Mutating a minibinder against an RpiB/LacA/LacB family sugar-phosphate isomerase

The target was a sugar-phosphate isomerase from the Terrabacteria group, possibly a single domain of it. All structures and binding effects described here were computed, and none was measured.

Target sequence: MKTNIFRLPSEQCMEPEMFHRIGLKVGAKIAEEEFERALIFCGTGMGIHIAASKCPHVHAAVVENVPSALRCITGNNCNIMSMGAHYVAQHTGIAMADAFLEHNLGDGYEERNNFYEFHKLAYDELEAFEYEEFKKNGFEVKKIGEVELGPEPLE

Starting binder, 64 residues: SVEETVKAFSEFAKKLEKIADTNPEARAMMTILNILVVLLKKYKDETEKILFDLQSISEEQLGL

Predicted complex (target, then binder):
Amino acid sequence: MKTNIFRLPSEQCMEPEMFHRIGLKVGAKIAEEEFERALIFCGTGMGIHIAASKCPHVHAAVVENVPSALRCITGNNCNIMSMGAHYVAQHTGIAMADAFLEHNLGDGYEERNNFYEFHKLAYDELEAFEYEEFKKNGFEVKKIGEVELGPEPLE
Amino acid sequence: SVEETVKAFSEFAKKLEKIADTNPEARAMMTILNILVVLLKKYKDETEKILFDLQSISEEQLGL
């Protein structure tokens, strides 16, 4: 574990920090590829999520249940998951973390045609996104490709 | 180290437990620490690839 997890209260191991500064620092560590994934914990999860998302290469989600934690990784390929302790019970928070950490893009959707490719394309287009270029192009989205997502499998 | 972090988190969670019934911020922080203790133990061999971080509240801010 990198030393950044030592944000303990009091004088011993870490000083309290405002949520947005934590979010920016976590976002930078993901953007610089110091870590592959991050889990961030705070009161609501929202402020840290907003702040981390200011960094390039960050794909963050704030989630409150196991299905959304699972989908943020298996569908959106998120590299940061944020949860708020006010909204998530201890047992649920552990299950959410397990879902996020133990899965990859496309897991569980092997029966849905092009699920991985569709979501990977969206991820890659977001990675290639540059606001100044977007603005110069009259706010037209630059496409890297086209993939049609298959229908939900019949039962 | 993970072991030192787990020990520190566990000790702080015990202090927070004393006021958690009447202090919502202490209860939220205790919940976070208890989750992190479990995850740090479970994923200790993955800690070079996984960042765990939290917003903390000092003992002074909680009146401990």
């Amino acid at each position: 574990m990198k030393t950044n997890i030592f944000r303990l209260p009091s004088e011993q191991c870490m000083e309290p920090e405002m949520f947005h500064r934590i979010g920016l620092k976590v976002g930078a560590k993901i953007a610089e590829e110091e870590f592959e994934r991050a889990l961030i914990f705070c009161g609501t999860g929202m402020g840290i999520h907003i702040a981390a998302s200011k960094c390039p290469h960050v794909h963050a989600a704030v989630v409150e249940n196991v299905p959304s934690a699972l989908r943020c990784i298996t569908g959106n390929n998120c590299n940061i998951m944020s949860m708020g302790a006010h909204y998530v019970a201890q047992h649920t928070g552990i299950a959410m973390a397990d879902a996020f950490l133990e899965h990859n893009l496309g897991d569980g959707y092997e029966e849905r045609n092009n699920f991985y490719e569709f979501h990977k394309l969206a991820y890659d287009e977001l990675e290639a996104f540059e606001y100044e270029e977007f603005k110069k192009n009259g706010f037209e989205v630059k496409k890297i490709g086209e993939v049609e997502l298959g229908p939900e499998p019949l039962e | 180290s993970v072991e030192e972090t787990v020990k520190a988190f566990s000790e702080f969670a015990k202090k927070l437990e004393k006021i958690a019934d009447t202090n919502p911020e202490a209860r939220a922080m205790m919940t976070i620490l208890n989750i992190l203790v479990v995850l740090l133990k479970k994923y200790k061999d993955e800690t070079e690839k996984i960042l765990f971080d939290l917003q903390s509240i000092s003992e002074e801010q909680l009146g401990l």

The binder lay against the target mainly through its second helix and a strand. On the helix, I32, I35, L36, V38 and L39 covered a nonpolar target patch including F41, A85, I94 and A97, while K42 and Y43 met target D98 and E102. The strand, I50 to L54, paired through its backbone with the target strand running from R37 to F41. Every mutation was made in the binder, on the best design so far, called the working design.

The first variant was L39->Q + L51->S. Binder L39 touched target A97, while L51 lay against target V26, K29, F35 and A38. Predicted binding was greatly reduced, and the starting design was kept. No reliable complex emerged. Making two nonpolar contacts polar was probably costly, though their shares could not be separated.

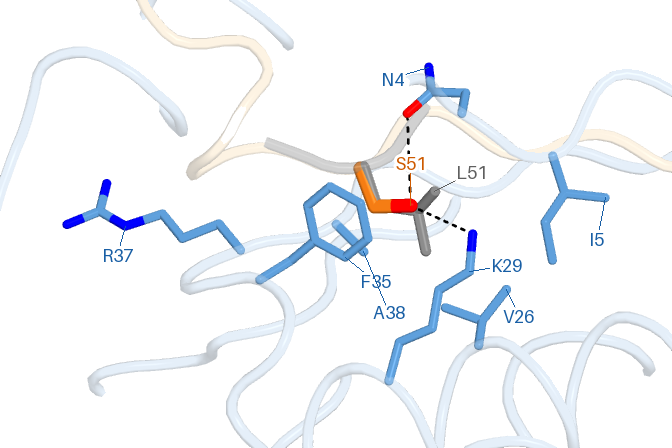
L51->S near target V26, K29, F35 and A38, with the old side chain gray, the new one orange and target residues blue. Dashes in these pictures mark polar contacts in a single prediction; the text counts only contacts that most of the models share.

P24->H + S58->H changed a helix residue that grazed target H86 and a loop residue that grazed target P9 and P16. Predicted binding was essentially unchanged, so neither was kept. H24 hydrogen-bonded to target H86 and H58 rested against target P16, but these peripheral contacts apparently added little.

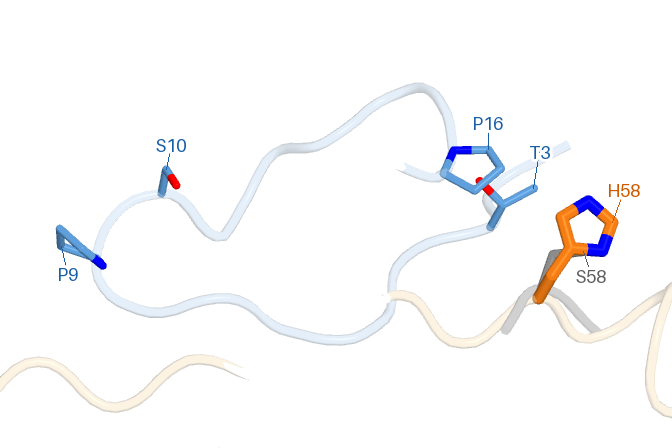
S58->H near target P9, S10 and P16.

In L40->A + D53->S, the old leucine touched target I5, and the aspartate touched target V26 while its backbone paired with target L39 and F41. Predicted affinity hardly moved, and the pair was dropped. The pose shifted and A40 had no steady contact, but S53 touched target I40 and preserved the pairing, which may explain the tolerance.

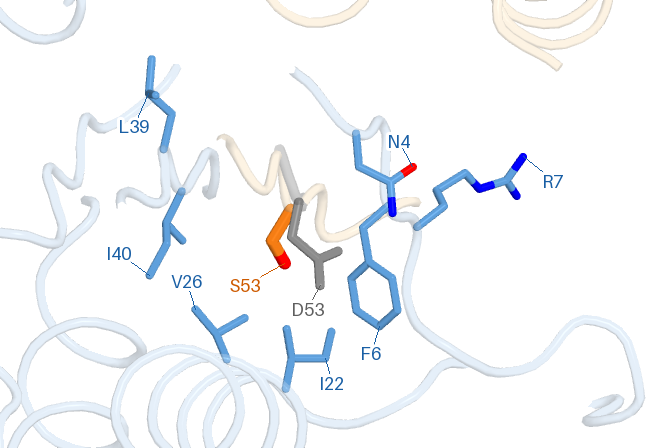
D53->S near target V26, L39 and I40.

T47->L altered a loop residue in faint contact with target M1, K2 and F35. Predicted binding improved, and this became the working design. The pose shifted, yet L47 only brushed target F35, so its contacts did not explain the gain.

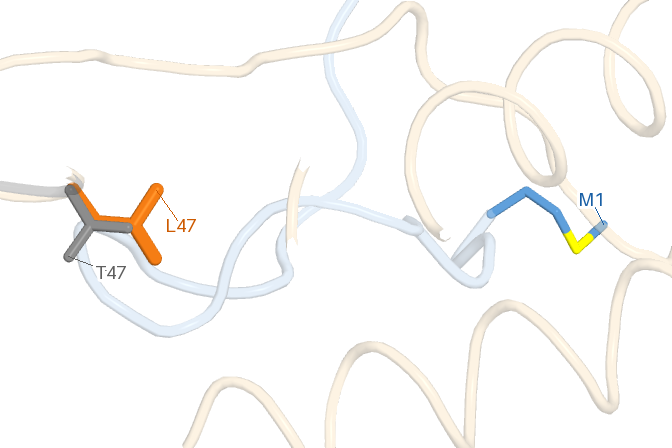
T47->L near target M1.

Next came I50->Q + L51->P, in the strand. I50 touched target L101, and L51 combined its side-chain contacts with backbone bonds to target R37 and L39. The pair was predicted to destabilize the complex severely and was discarded. The binder moved, neither new residue held a steady contact, and binder K49 lost its backbone bonds to target E36 and R37. Proline lacks an amide hydrogen and probably disrupted the pairing, although Q50 may have contributed.

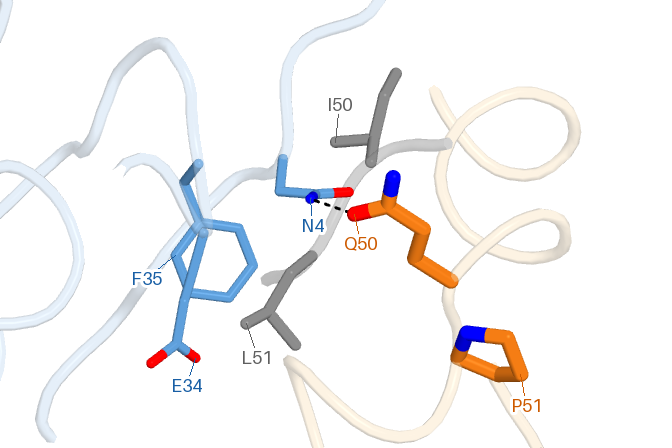
L51->P + I50->Q near target N4, E34 and F35, with the old binder laid onto the new pose.

L51->A shortened the leucine lying among target V26, K29, F35 and A38. This was a poorer predicted binder, and leucine stayed. Alanine retained the backbone bonds and touched target F35 and A38, but no longer reached V26 or K29. The side chain's bulk therefore seemed to matter in its own right.

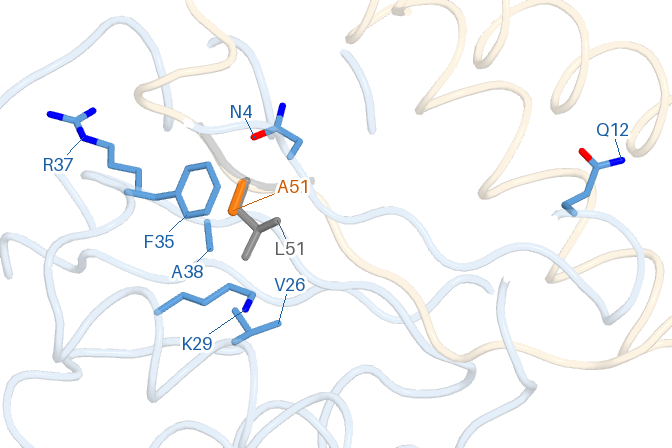
L51->A near target V26, K29, F35 and A38.

T31->S removed a methyl group from a helix residue resting against target Q90. Predicted affinity decreased, so threonine was retained. In a shifted pose, serine only skimmed target V88, and binder S56 lost a hydrogen bond to the backbone of target E17. The methyl may have helped seat the helix.

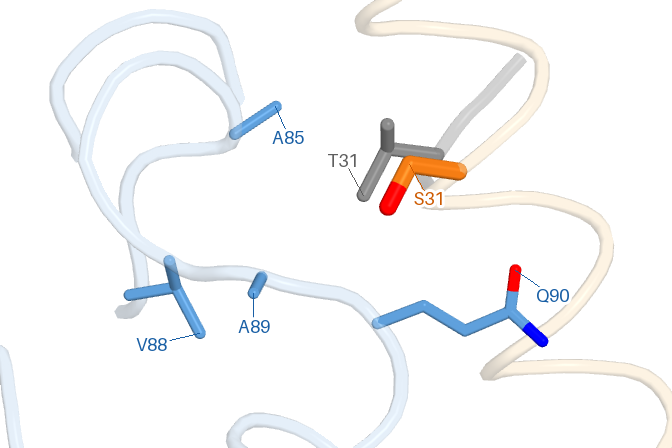
T31->S near target V88, A89 and Q90.

F12->Y added a hydroxyl to a first-helix ring that now touched target F6. The variant showed no clear change in predicted binding and was set aside. Tyrosine merely grazed target N4, suggesting that the earlier ring contact had contributed little.

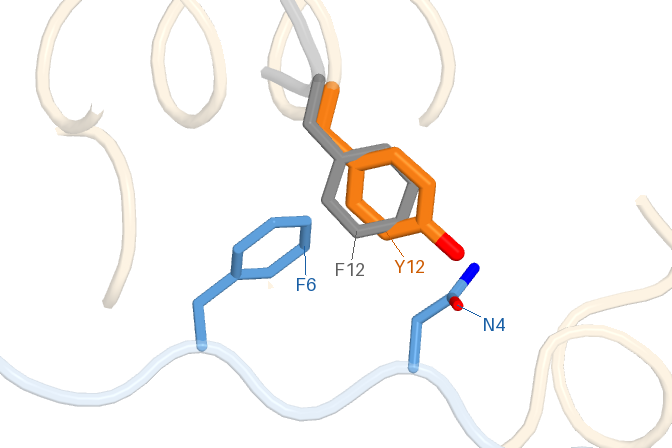
F12->Y near target N4 and F6.

D53->G + L54->F changed adjacent strand residues. D53 touched target V26 and sat near the like-charged target E11, while L54 touched target R7 and F41. Together they were predicted to strengthen binding, and both joined L47 in the working design. G53 kept the backbone pairing with target L39 and F41. F54 lay against target F6 and F41 and formed a backbone bond with F6. Relief of charge repulsion and aromatic packing could each have helped, but neither mutation was tested alone. Binder T31 lost its contact with target Q90, which was thus apparently dispensable here.

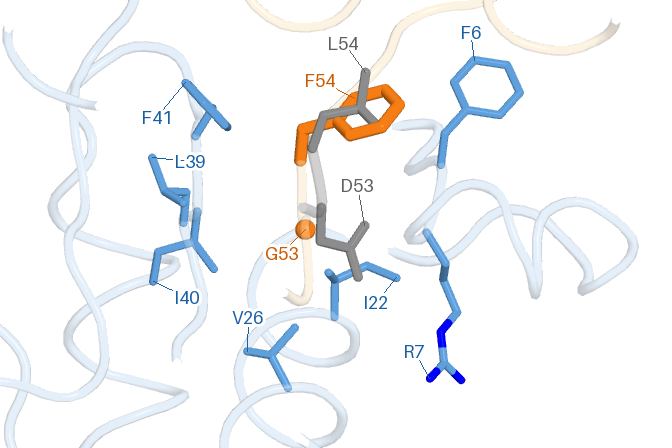
D53->G + L54->F near target F6, R7, V26, L39 and F41.

I32->V trimmed a helix side chain touching target F41 and A85. Predicted affinity stayed about level, and isoleucine remained. Valine reached both target residues, so a slightly smaller nonpolar group seemed sufficient.

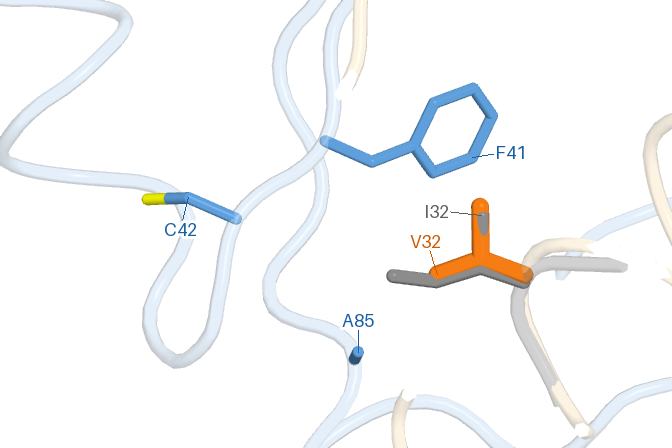
I32->V near target F41, C42 and A85.

Y43->Q + L51->R replaced a tyrosine that hydrogen-bonded to target D98 and E102 and touched L101, along with the strand leucine, which now also reached target L8. Predicted affinity fell sharply, and the pair was rejected. The binder could not be placed reliably. Arginine plausibly suited the largely nonpolar site poorly, but losing the tyrosine might also have been responsible.

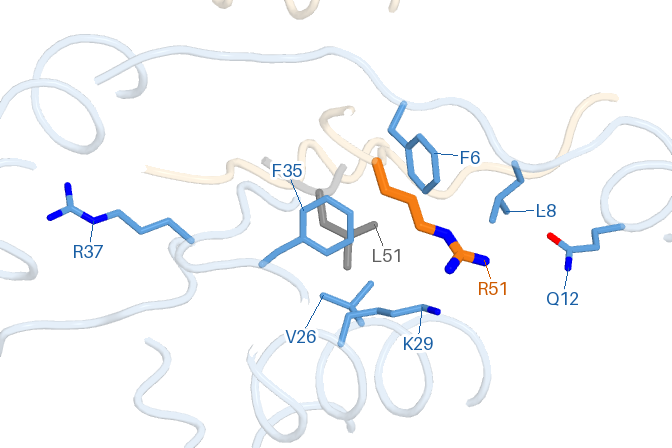
L51->R near target L8, V26, K29 and F35.

Two loop glutamates changed in E48->D + E59->K. The first brushed target E34 and F35, and the second had no lasting contact. With predicted binding about the same, the working design stood. D48 stayed at the fringe, and K59 formed a salt bridge with target E11, perhaps too exposed to water to add much.

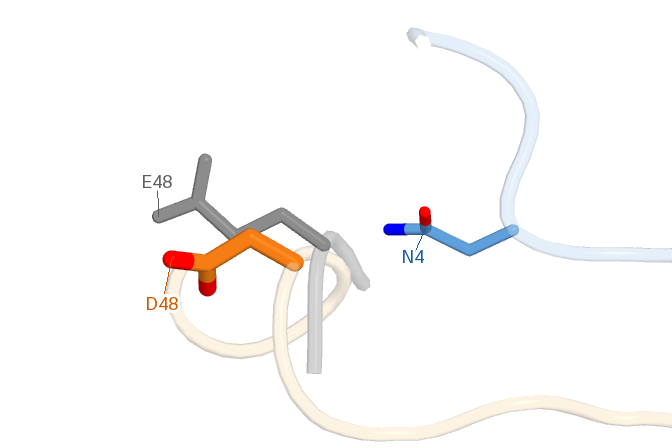
E48->D near target N4.

F9->G + F54->M replaced two phenylalanines. Binder F9, in the first helix, no longer touched the target steadily, whereas F54 lay against target F6 and F41. The result was a far poorer predicted binder and was not kept. No dependable pose was found. Glycine may have undermined the binder's own helix and core, or methionine may have fitted less well between the target's rings.

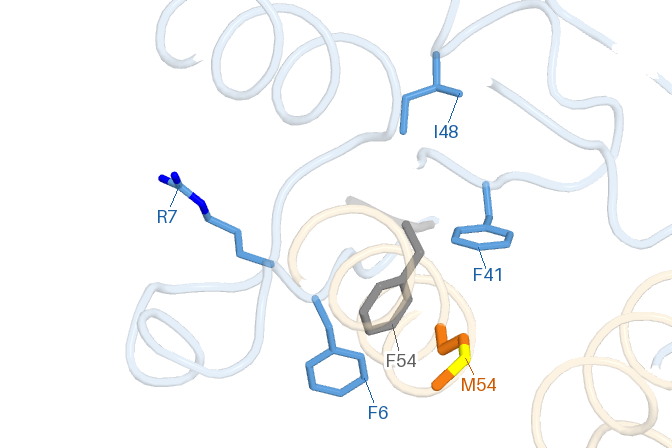
F54->M near target F6, R7 and F41, with the variant laid onto the earlier design's pose.

S56->G + E59->K paired the loss of a loop serine, which touched target F6 and bonded to the backbone of target N4, with charge reversal at a residue without steady contacts. Predicted binding was little affected, and neither was adopted. G56 only grazed target P16, and K59 formed no salt bridge this time, suggesting a loosely held loop.

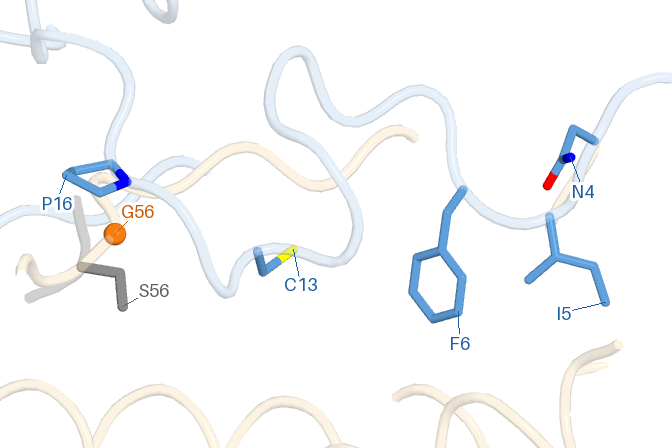
S56->G near target N4, F6 and P16.

E48->M put a nonpolar side chain on the loop beside target E34 and F35. It was predicted to neither strengthen nor weaken binding appreciably, and glutamate stayed. Methionine brushed the same residues and target M1, probably too lightly to matter.

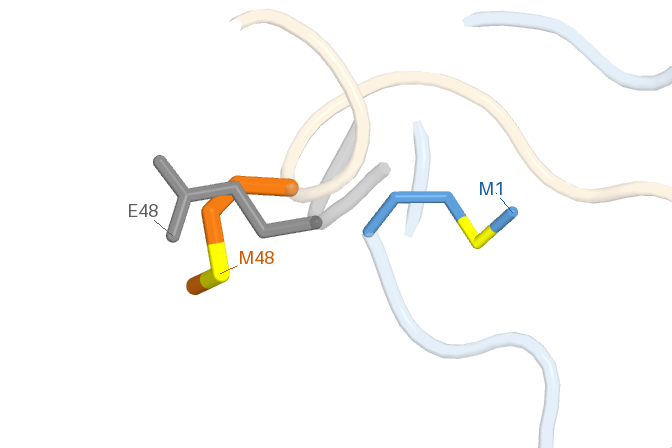
E48->M near target M1.

I32->D introduced a charge where isoleucine met target F41 and A85. The mutation was predicted to weaken binding greatly and was discarded. The pose shifted, and aspartate kept F41 but lost A85, while binder N34 and Q55 parted from target Q90 and F19, respectively. Since valine had been tolerated, the likely cost was placing a carboxylate against a nonpolar surface.

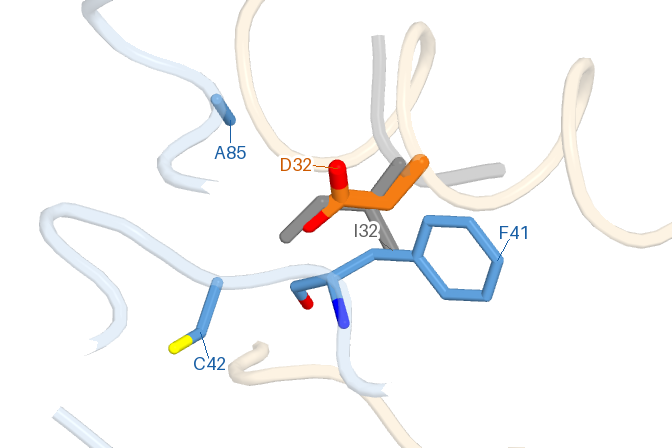
I32->D near target F41, C42 and A85.

Q61->M changed a residue in the binder's tail that touched target K2. Predicted affinity was similar, and the mutation was left out. Methionine reached target M1 as well, but this chain end was probably too mobile to offer much grip.

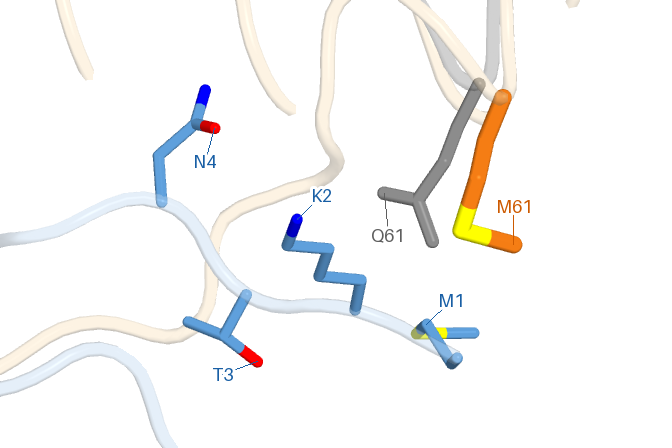
Q61->M near target M1, K2 and T3.

E25->D + E48->D shortened a helix glutamate with no steady contact and the loop glutamate skimming target E34 and F35. Predicted binding was effectively unchanged, and both glutamates stayed. D25 grazed target H86 and D48 kept the same faint contacts, as might be expected of conservative changes at the rim.

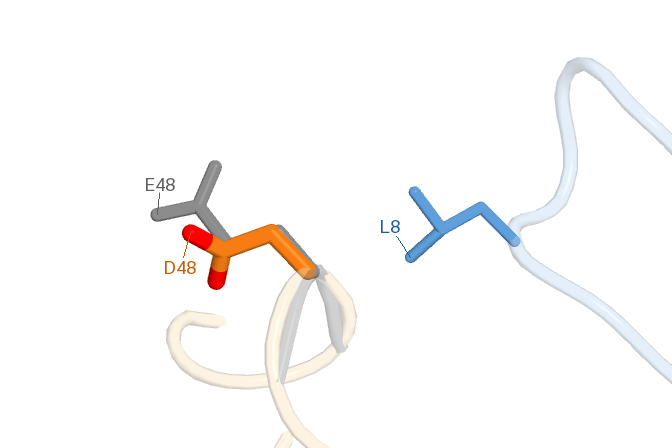
E48->D near target L8.

The best design overall carried T47->L + D53->G + L54->F. It was a much better predicted binder than the start, with a confidently modelled interface.

Final sequence: SVEETVKAFSEFAKKLEKIADTNPEARAMMTILNILVVLLKKYKDELEKILFGFQSISEEQLGL

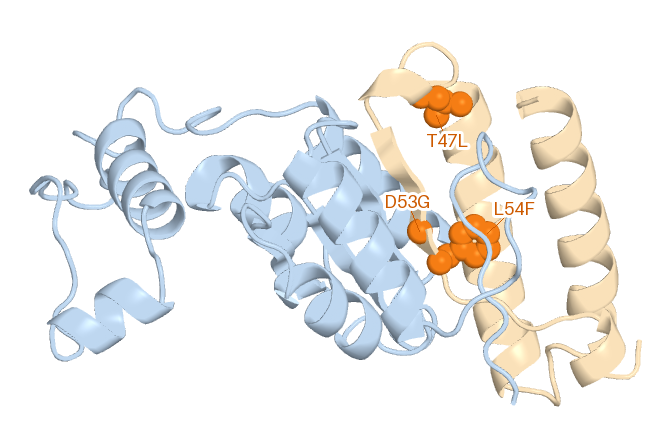
The final complex, with the target pale blue, the binder pale orange and side chains that differ from the start shown as orange spheres.

The predictions favored a binder that pairs a strand with target R37 to F41 and covers the neighboring nonpolar surface with a helix. On the strand, they favored leucine at binder position 51, large enough to reach target V26 and K29, and the combination of glycine at 53 with phenylalanine at 54 against target F6 and F41. On the helix, position 32 suited isoleucine or valine, and threonine did better than serine at 31. Binder I35, L36, V38 and L39 supplied further nonpolar cover, and K42 and Y43 complemented the acidic target D98 and E102, though none was tested alone. Leucine was preferred to threonine at 47 for unclear reasons.

The predictions argued against a negative charge at 32 and alanine at 51. Serine, proline or arginine at 51, and the joint loss of the phenylalanines at 9 and 54, also looked risky, though all were seen only in double mutations. Extra contacts from the binder's rim and tail brought no clear predicted gain.